# Side-chain swaps in a minibinder against a PadR family regulator

The target is a PadR N-terminal domain-containing transcription regulator from Bacilli, possibly one domain of the full protein: MTETAFYILLSLLTPMHGYAIMKHVATITNQRVILSAGTMYGTLQKLERTELIRFVTAEDQRKIYQITPAGRRQLTAERARLGELMANSRMLEQ

The starting design is a 68-residue minibinder: MTPSERLDVWFADSFANAGSLRALLQQLKDMRRYYKAAYDRLRDQTLETIVAVLRTNILVVEDEIAKQ

Backbone model:
């Protein structure tokens, strides 16, 4: 799972439109990850196509998305993978 | 480079170098109107994506104007 997909899924634990996702990702990463609109919508299309997120409603012509149960399972599996990588990197402390 | 990637590069440069955010906003609205009309006629998915990108870039610029 890409870093972009991870942060978009994480943001969509709360229903959000595209611009809100961009701001949320920038905020939680202390401005390290700044998504362009093109990257964000390209990723949203992939996540929707694979049913990890779903369209909820349109508000003032802005599509609102939310994570699905399948998306939550993928997010949980990725968190576990990252935890394993972090645990194994303790070799750097030697 | 895909059309949405070209738009991303153009917007990043335009926003960083904008002499007037209101002029940039009007340019984005004009572009959205053009591509929306093309999408309504052609129903091409690439045009739909371009319209969505432009709509979001408009919000970025509107929010920046509101901070002033």
């Amino acid at each position: 799972m890409t870093e972009t997909a991870f942060y978009i899924l994480l943001s969509l634990l709360t229903p959000m439109h595209g611009y809100a996702i961009m701001k949320h990702v920038a905020t939680i990463t202390n401005q390290r990850v700044i998504l362009s609109a093109g990257t964000m919508y390209g990723t949203l299309q992939k996540l929707e196509r694979t049913e990890l997120i779903r369209f909820v409603t349109a508000e003032d012509q802005r599509k609102i998305y939310q994570i699905t149960p399948a998306g939550r399972r993928q997010l949980t599996a990725e968190r576990a993978r990252l935890g394993e990588l972090m645990a194994n990197s303790r070799m750097l402390e030697q | 480079m895909t059309p949405s990637e070209r738009l991303d590069v153009w917007f990043a440069d335009s926003f960083a170098n904008a002499g007037s955010l209101r002029a940039l906003l009007q340019q984005l609205k004009d572009m959205r109107r053009y591509y929306k009309a093309a999408y309504d006629r052609l129903r091409d998915q690439t045009l739909e994506t371009i319209v969505a990108v432009l709509r979001t870039n408009i919000l970025v610029v509107e929010d920046e104007i509101a901070k002033q």

The site on the target includes the helical residues Tyr19, Met22, Ala37, Gly38, Tyr41 and Gln45, along with Ser36 and Gln61 in loops and Arg62 and Lys63 on a strand. The binder meets it mainly through helix 3, from Thr49 to Asp63, with a further contact from Asp8 in helix 1.

All structures and changes in binding described here come from computation, not experiment. Each step applies its swaps to the best design so far, called the reference, and is judged against it.

## Step 1: D8P

What happens when proline replaces Asp8 in the binder's first helix?

The variant underperforms badly in silico. Asp8 hydrogen-bonds to the target's Ser36 and the backbone of Gly38, whereas the proline variant cannot be placed reliably on the target. Proline's side chain cannot form those bonds and tends to distort helices, and either could explain the loss.

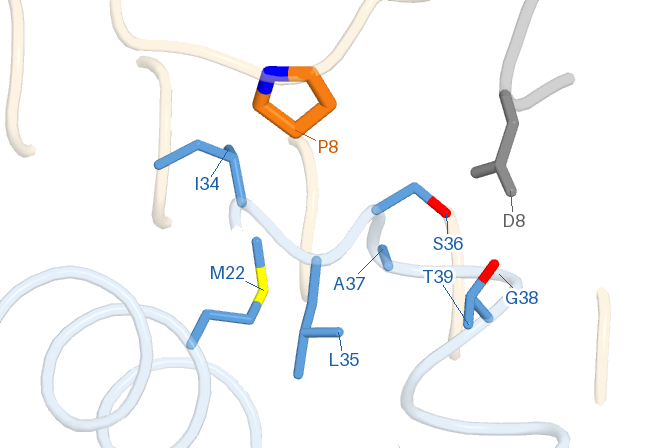
D8P overlaid on the reference pose near target Ser36, Gly38 and Thr39, with the old side chain gray, the new one orange and target residues blue. Here and below, any dashes link polar atoms that lie close in one sampled model; the discussion ignores those that don't recur across predictions.

## Step 2: E48Q/T49K

How does the binder fare with glutamine at 48 and lysine at 49?

It underperforms the reference by a wide margin in silico. Binder Thr49 hydrogen-bonds to target Gln45, and Glu48 grazes target Lys63. The variant's binding mode is uncertain. Removing an acid and adding a base near Lys63 may be unfavorable, but the two effects cannot be separated.

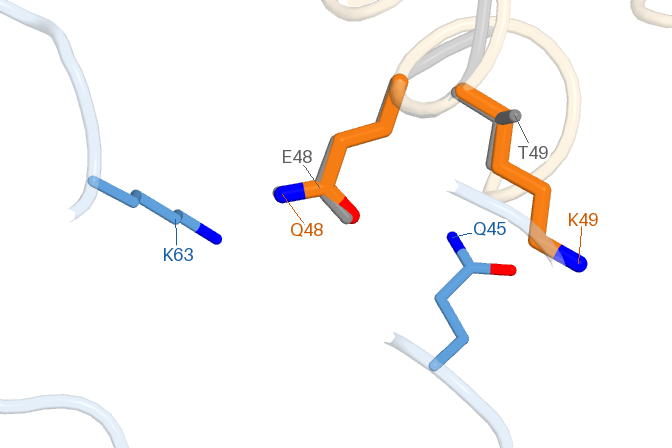
E48Q/T49K overlaid on the reference pose, with target Gln45 and Lys63.

## Step 3: L59F

What does an aromatic ring do in place of Leu59 on helix 3?

In silico, this swap underperforms. The binder's leucine rests against target Tyr19, and with phenylalanine no dependable complex emerges. The larger, stiffer ring may fit this spot poorly.

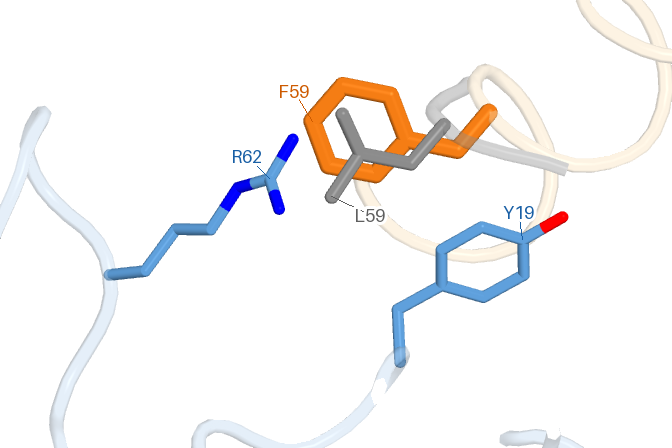
L59F beside target Tyr19 and Arg62.

## Step 4: L59D

And if the same leucine becomes aspartate?

The variant far outperforms the reference in silico. Asp59 keeps the contact with target Tyr19 and adds a salt bridge to Arg62, so the gain probably comes from pairing with a charge that leucine cannot match. Elsewhere, binder Arg32 now touches and hydrogen-bonds to target Gln61, and binder Glu48 settles against target Lys63. L59D is carried forward.

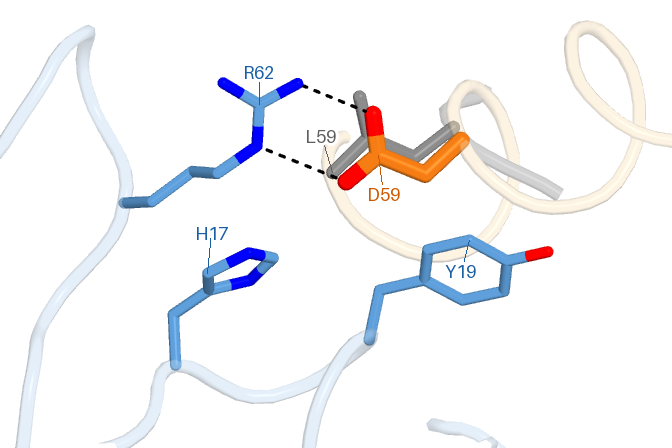
L59D with target His17, Tyr19 and Arg62.

## Step 5: D59G

What follows from trimming binder Asp59 to glycine?

The design underperforms sharply in silico, and its position on the target becomes uncertain. Glycine has no side chain to offer the target's Tyr19 or Arg62, and its flexibility may also loosen helix 3.

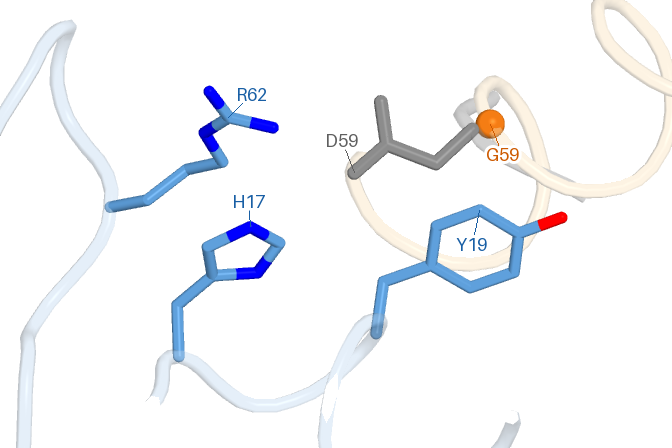
D59G with target His17, Tyr19 and Arg62.

## Step 6: D8E/A52K

How do a longer acid at binder position 8 and a lysine at 52 work together?

The pair underperforms heavily in silico, with no trustworthy model of the complex. In the reference, Asp8 nestles against target Ser36 and Gly38, hydrogen-bonding to Ser36 and the backbones of Gly38 and Thr39, while Ala52 touches target Tyr41. Glutamate may overshoot those bonds, or lysine may crowd Tyr41.

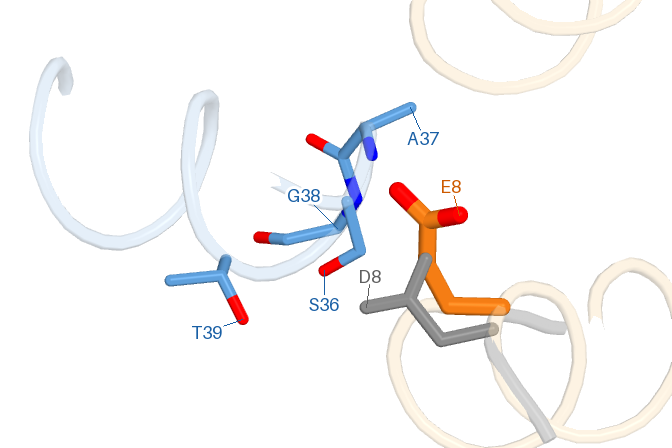
D8E overlaid on the reference pose beside target Ser36 through Thr39.

## Step 7: T56W

What is the effect of tryptophan at position 56, in the middle of the binder's contact face?

It underperforms by a large margin in silico. Thr56 fits against target Tyr19, Met22 and Ala37 and hydrogen-bonds to Tyr41. Tryptophan touches all of these and also reaches Gly18, Leu35, Ser36 and Met40, but the hydrogen bond is gone. Binder Asp63 gains a salt bridge to target Lys23, while Asp8 loses its bond to target Thr39 and Glu48 its contact with target Lys63. The ring may push the binder out of register, at a cost that broader contact does not repay.

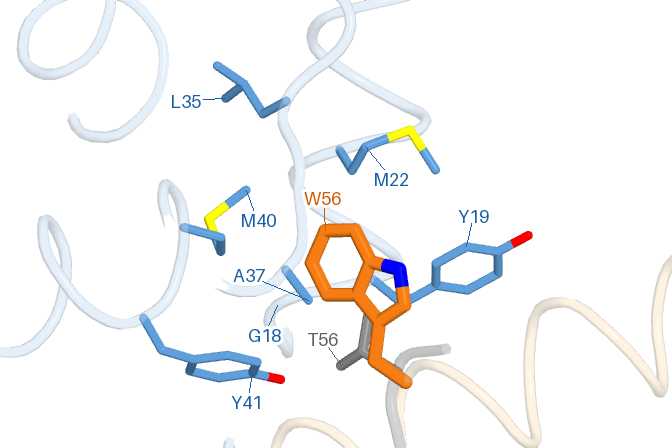
T56W among target Tyr19, Met22, Ala37, Met40 and Tyr41.

## Step 8: D59N

How does asparagine compare with aspartate at binder position 59?

Despite its similar shape, it greatly underperforms in silico, and the binder can no longer be placed with confidence. A neutral amide cannot form the salt bridge to target Arg62, which suggests that the charge of Asp59 matters and its size alone is not enough.

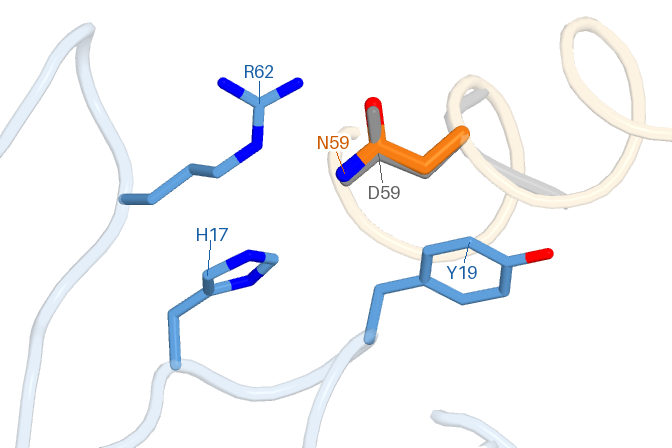
D59N overlaid on the reference pose, with target His17, Tyr19 and Arg62.

## Step 9: D8Y

What if binder Asp8 becomes tyrosine?

In silico the variant underperforms severely, leaving no reliable contacts to inspect. Aspartate sits at the start of a target helix, by Gly38 and Thr39, and the exposed backbone amides of such places generally suit a small acid. A bulky, neutral ring probably cannot take over that role.

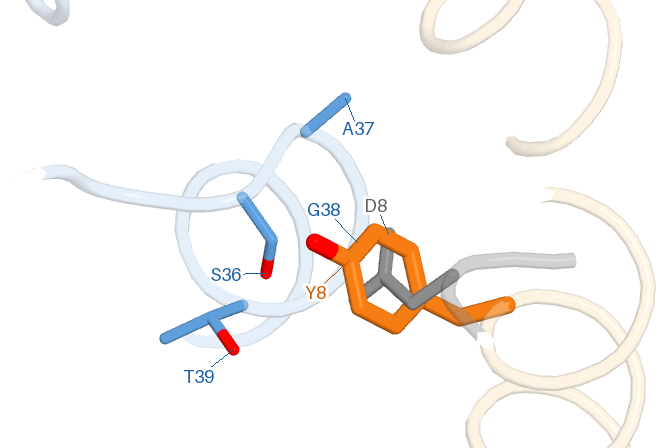
D8Y overlaid on the reference pose beside target Ser36 through Thr39.

## Step 10: D8E/A52K/R55A

What happens when alanine at binder position 55 accompanies glutamate at 8 and lysine at 52?

This combination also underperforms badly in silico, and its pose is unresolved. Arg55 lies against target Gln61 and Arg62, bringing like charges close together. Alanine should remove that repulsion, but any benefit is too small to rescue the other two swaps.

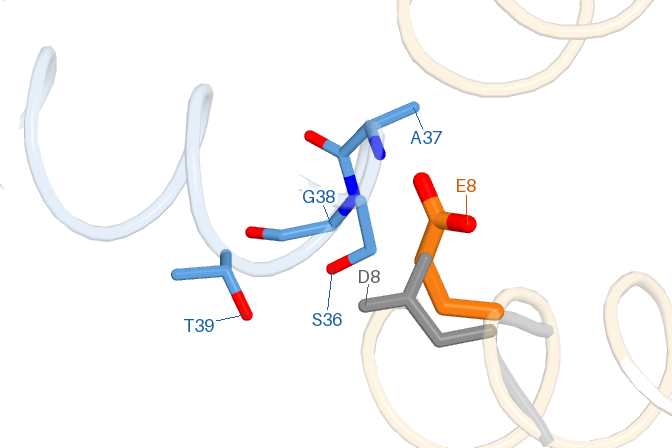
The D8E swap of this variant on the reference pose, with target Ser36 through Thr39.

## Step 11: D8T/R32G/D59E

How does the binder do with threonine at 8, glycine at 32 and glutamate at 59?

It strongly underperforms in silico and yields no credible arrangement on the target. Several polar contacts are at stake at once: Asp8 with the target's Ser36 region, Arg32 in helix 2 with target Gln61, and Asp59 with target Arg62. The result therefore cannot tell us whether glutamate alone would serve at 59.

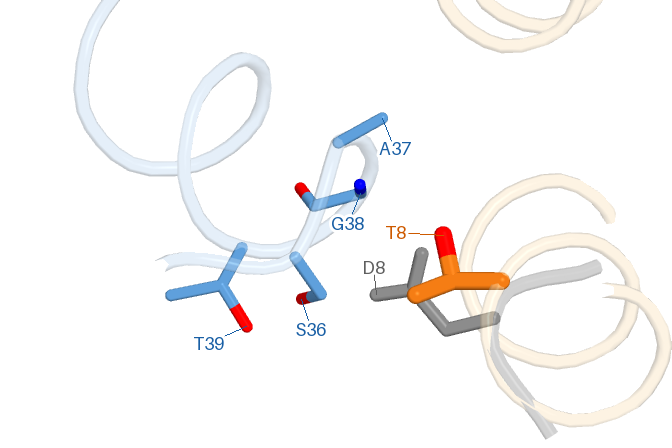
D8T overlaid on the reference pose near target Ser36 through Thr39.

## Step 12: V53D

What does aspartate do in place of Val53 on helix 3?

The swap underperforms by a long way in silico. The binder's valine lies against target Ala37 and Tyr41, and the variant has no well-defined bound position. Burying a charge against this largely nonpolar patch is a likely cause.

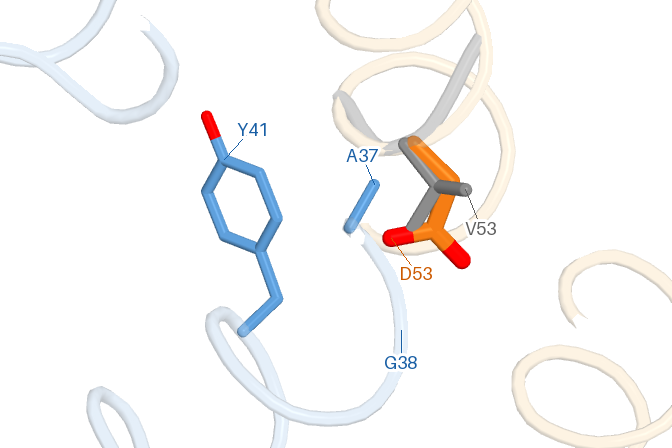
V53D overlaid on the reference pose, with target Ala37, Gly38 and Tyr41.

## Step 13: K36N/N57I

What comes of asparagine at binder position 36 and isoleucine at 57?

The variant performs about level with the reference in silico. Position 36, in helix 2, makes no steady contact with either side chain. Ile57 sits against target Ala37, which Asn57 only brushes, but the closer contact brings no evident benefit. Neither swap is kept.

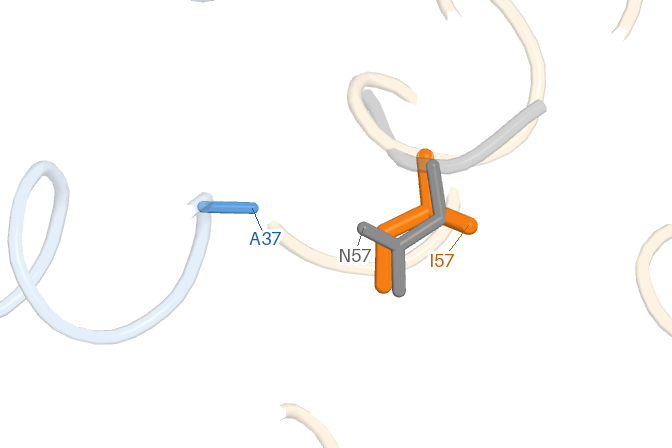
N57I next to target Ala37.

## Step 14: T49I/R55Q

How does helix 3 respond to isoleucine at 49 and glutamine at 55?

Together they outperform the reference in silico. Ile49 trades a hydrogen bond to target Gln45 for packing against it. Gln55 still touches target Gln61 and Arg62, but without a positive charge beside Arg62. That relief is a plausible source of the gain, though neither swap is tested alone. Binder Lys36 replaces Arg32 at target Gln61, and binder Glu48 loses contact with target Lys63. Both swaps are carried forward.

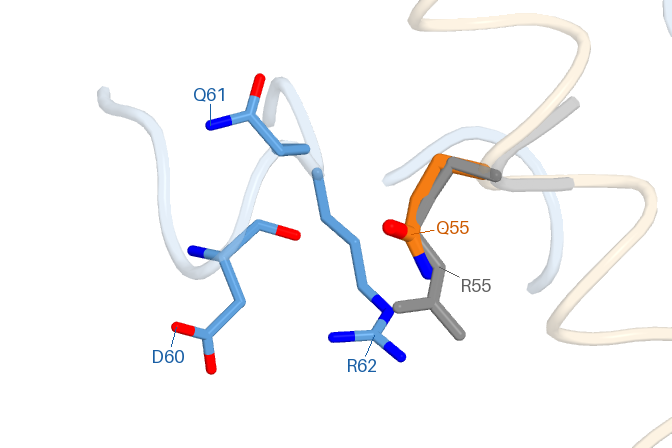
R55Q with target Asp60, Gln61 and Arg62.

## Step 15: A52R/D59I

What results from arginine at binder position 52 and isoleucine at 59?

The design underperforms drastically in silico, and its placement is unreliable. Isoleucine cannot keep the salt bridge from Asp59 to target Arg62, while arginine puts a long, positive side chain where alanine meets target Tyr41. The single swaps at 59 suggest that losing the acid could be enough, so the arginine's share is unknown.

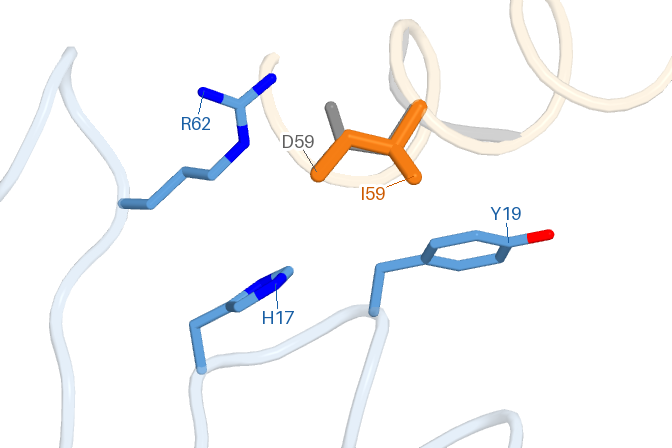
D59I overlaid on the reference pose, with target His17, Tyr19 and Arg62.

## Step 16: S4I/I49T/A52D

What if the binder takes isoleucine at 4, returns to threonine at 49 and takes aspartate at 52?

In silico, this variant outperforms the reference, and all three swaps are kept. Ile4 presses against target Gly38, which serine hardly reaches, and Thr49 restores the hydrogen bond to target Gln45. Asp52 stays against target Tyr41 and adds a salt bridge to Lys63. Binder Asp59 also packs closer to target Arg62, while the contacts from Asp8 to target Thr39 and from Lys36 to target Gln61 are lost. The new charge pair may well contribute, but no single swap can be credited.

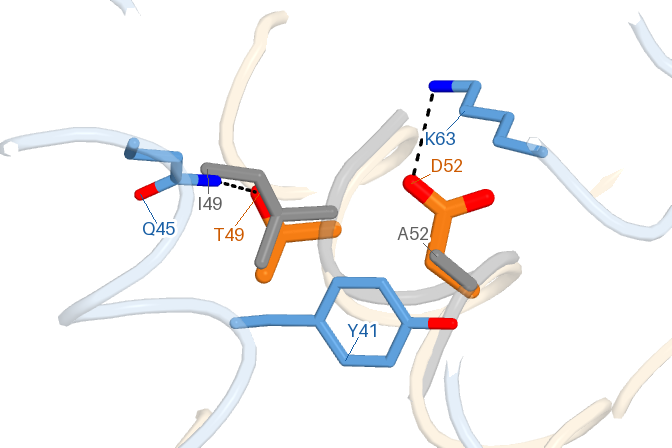
A52D and I49T with target Tyr41, Gln45 and Lys63.

## The resulting design

The best design overall carries S4I/A52D/R55Q/L59D: MTPIERLDVWFADSFANAGSLRALLQQLKDMRRYYKAAYDRLRDQTLETIVDVLQTNIDVVEDEIAKQ

It far outperforms the starting design in silico, and its interface is predicted with confidence.

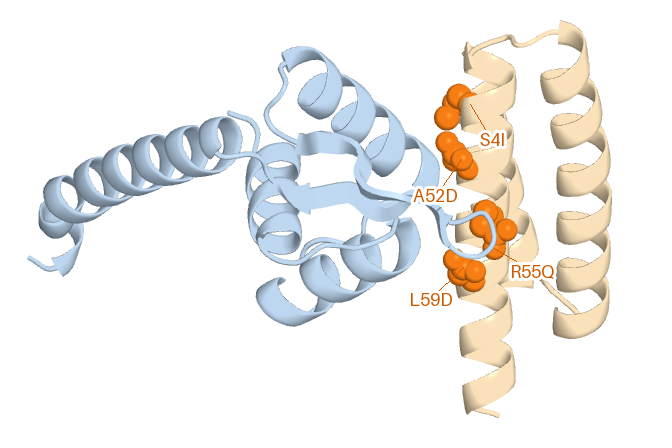
The whole final complex, with the target pale blue, the binder pale orange and the side chains that differ from the start as orange spheres.

## What this target wants from a binder

The predictions favor acids facing the target's Arg62 and Lys63. Binder Asp59 is the best supported, since leucine, glycine and asparagine all do much worse there. In the final model, Asp59 and Glu62 pair with target Arg62, and Glu48 and Asp52 with target Lys63. Asp52, a neutral Gln55 and a nonpolar Ile4 are favored only as parts of combined swaps.

At the center, the models favor compact, uncharged side chains: Val53 and Thr56 against target Ala37 and Tyr41, with the threonine supplying a hydrogen bond. Around them, binder Thr49 bonds to target Gln45, and Val60 and Asp63 meet target Tyr19. On helix 1, the short acid Asp8 suits the target's Ser36 and the backbone of Gly38.

Predicted binding suffers in every variant that replaces Asp8 or Asp59, and also with an aspartate at 53 or a tryptophan at 56. Positive side chains at 49 and 52 look unpromising too, although they appear only alongside other swaps.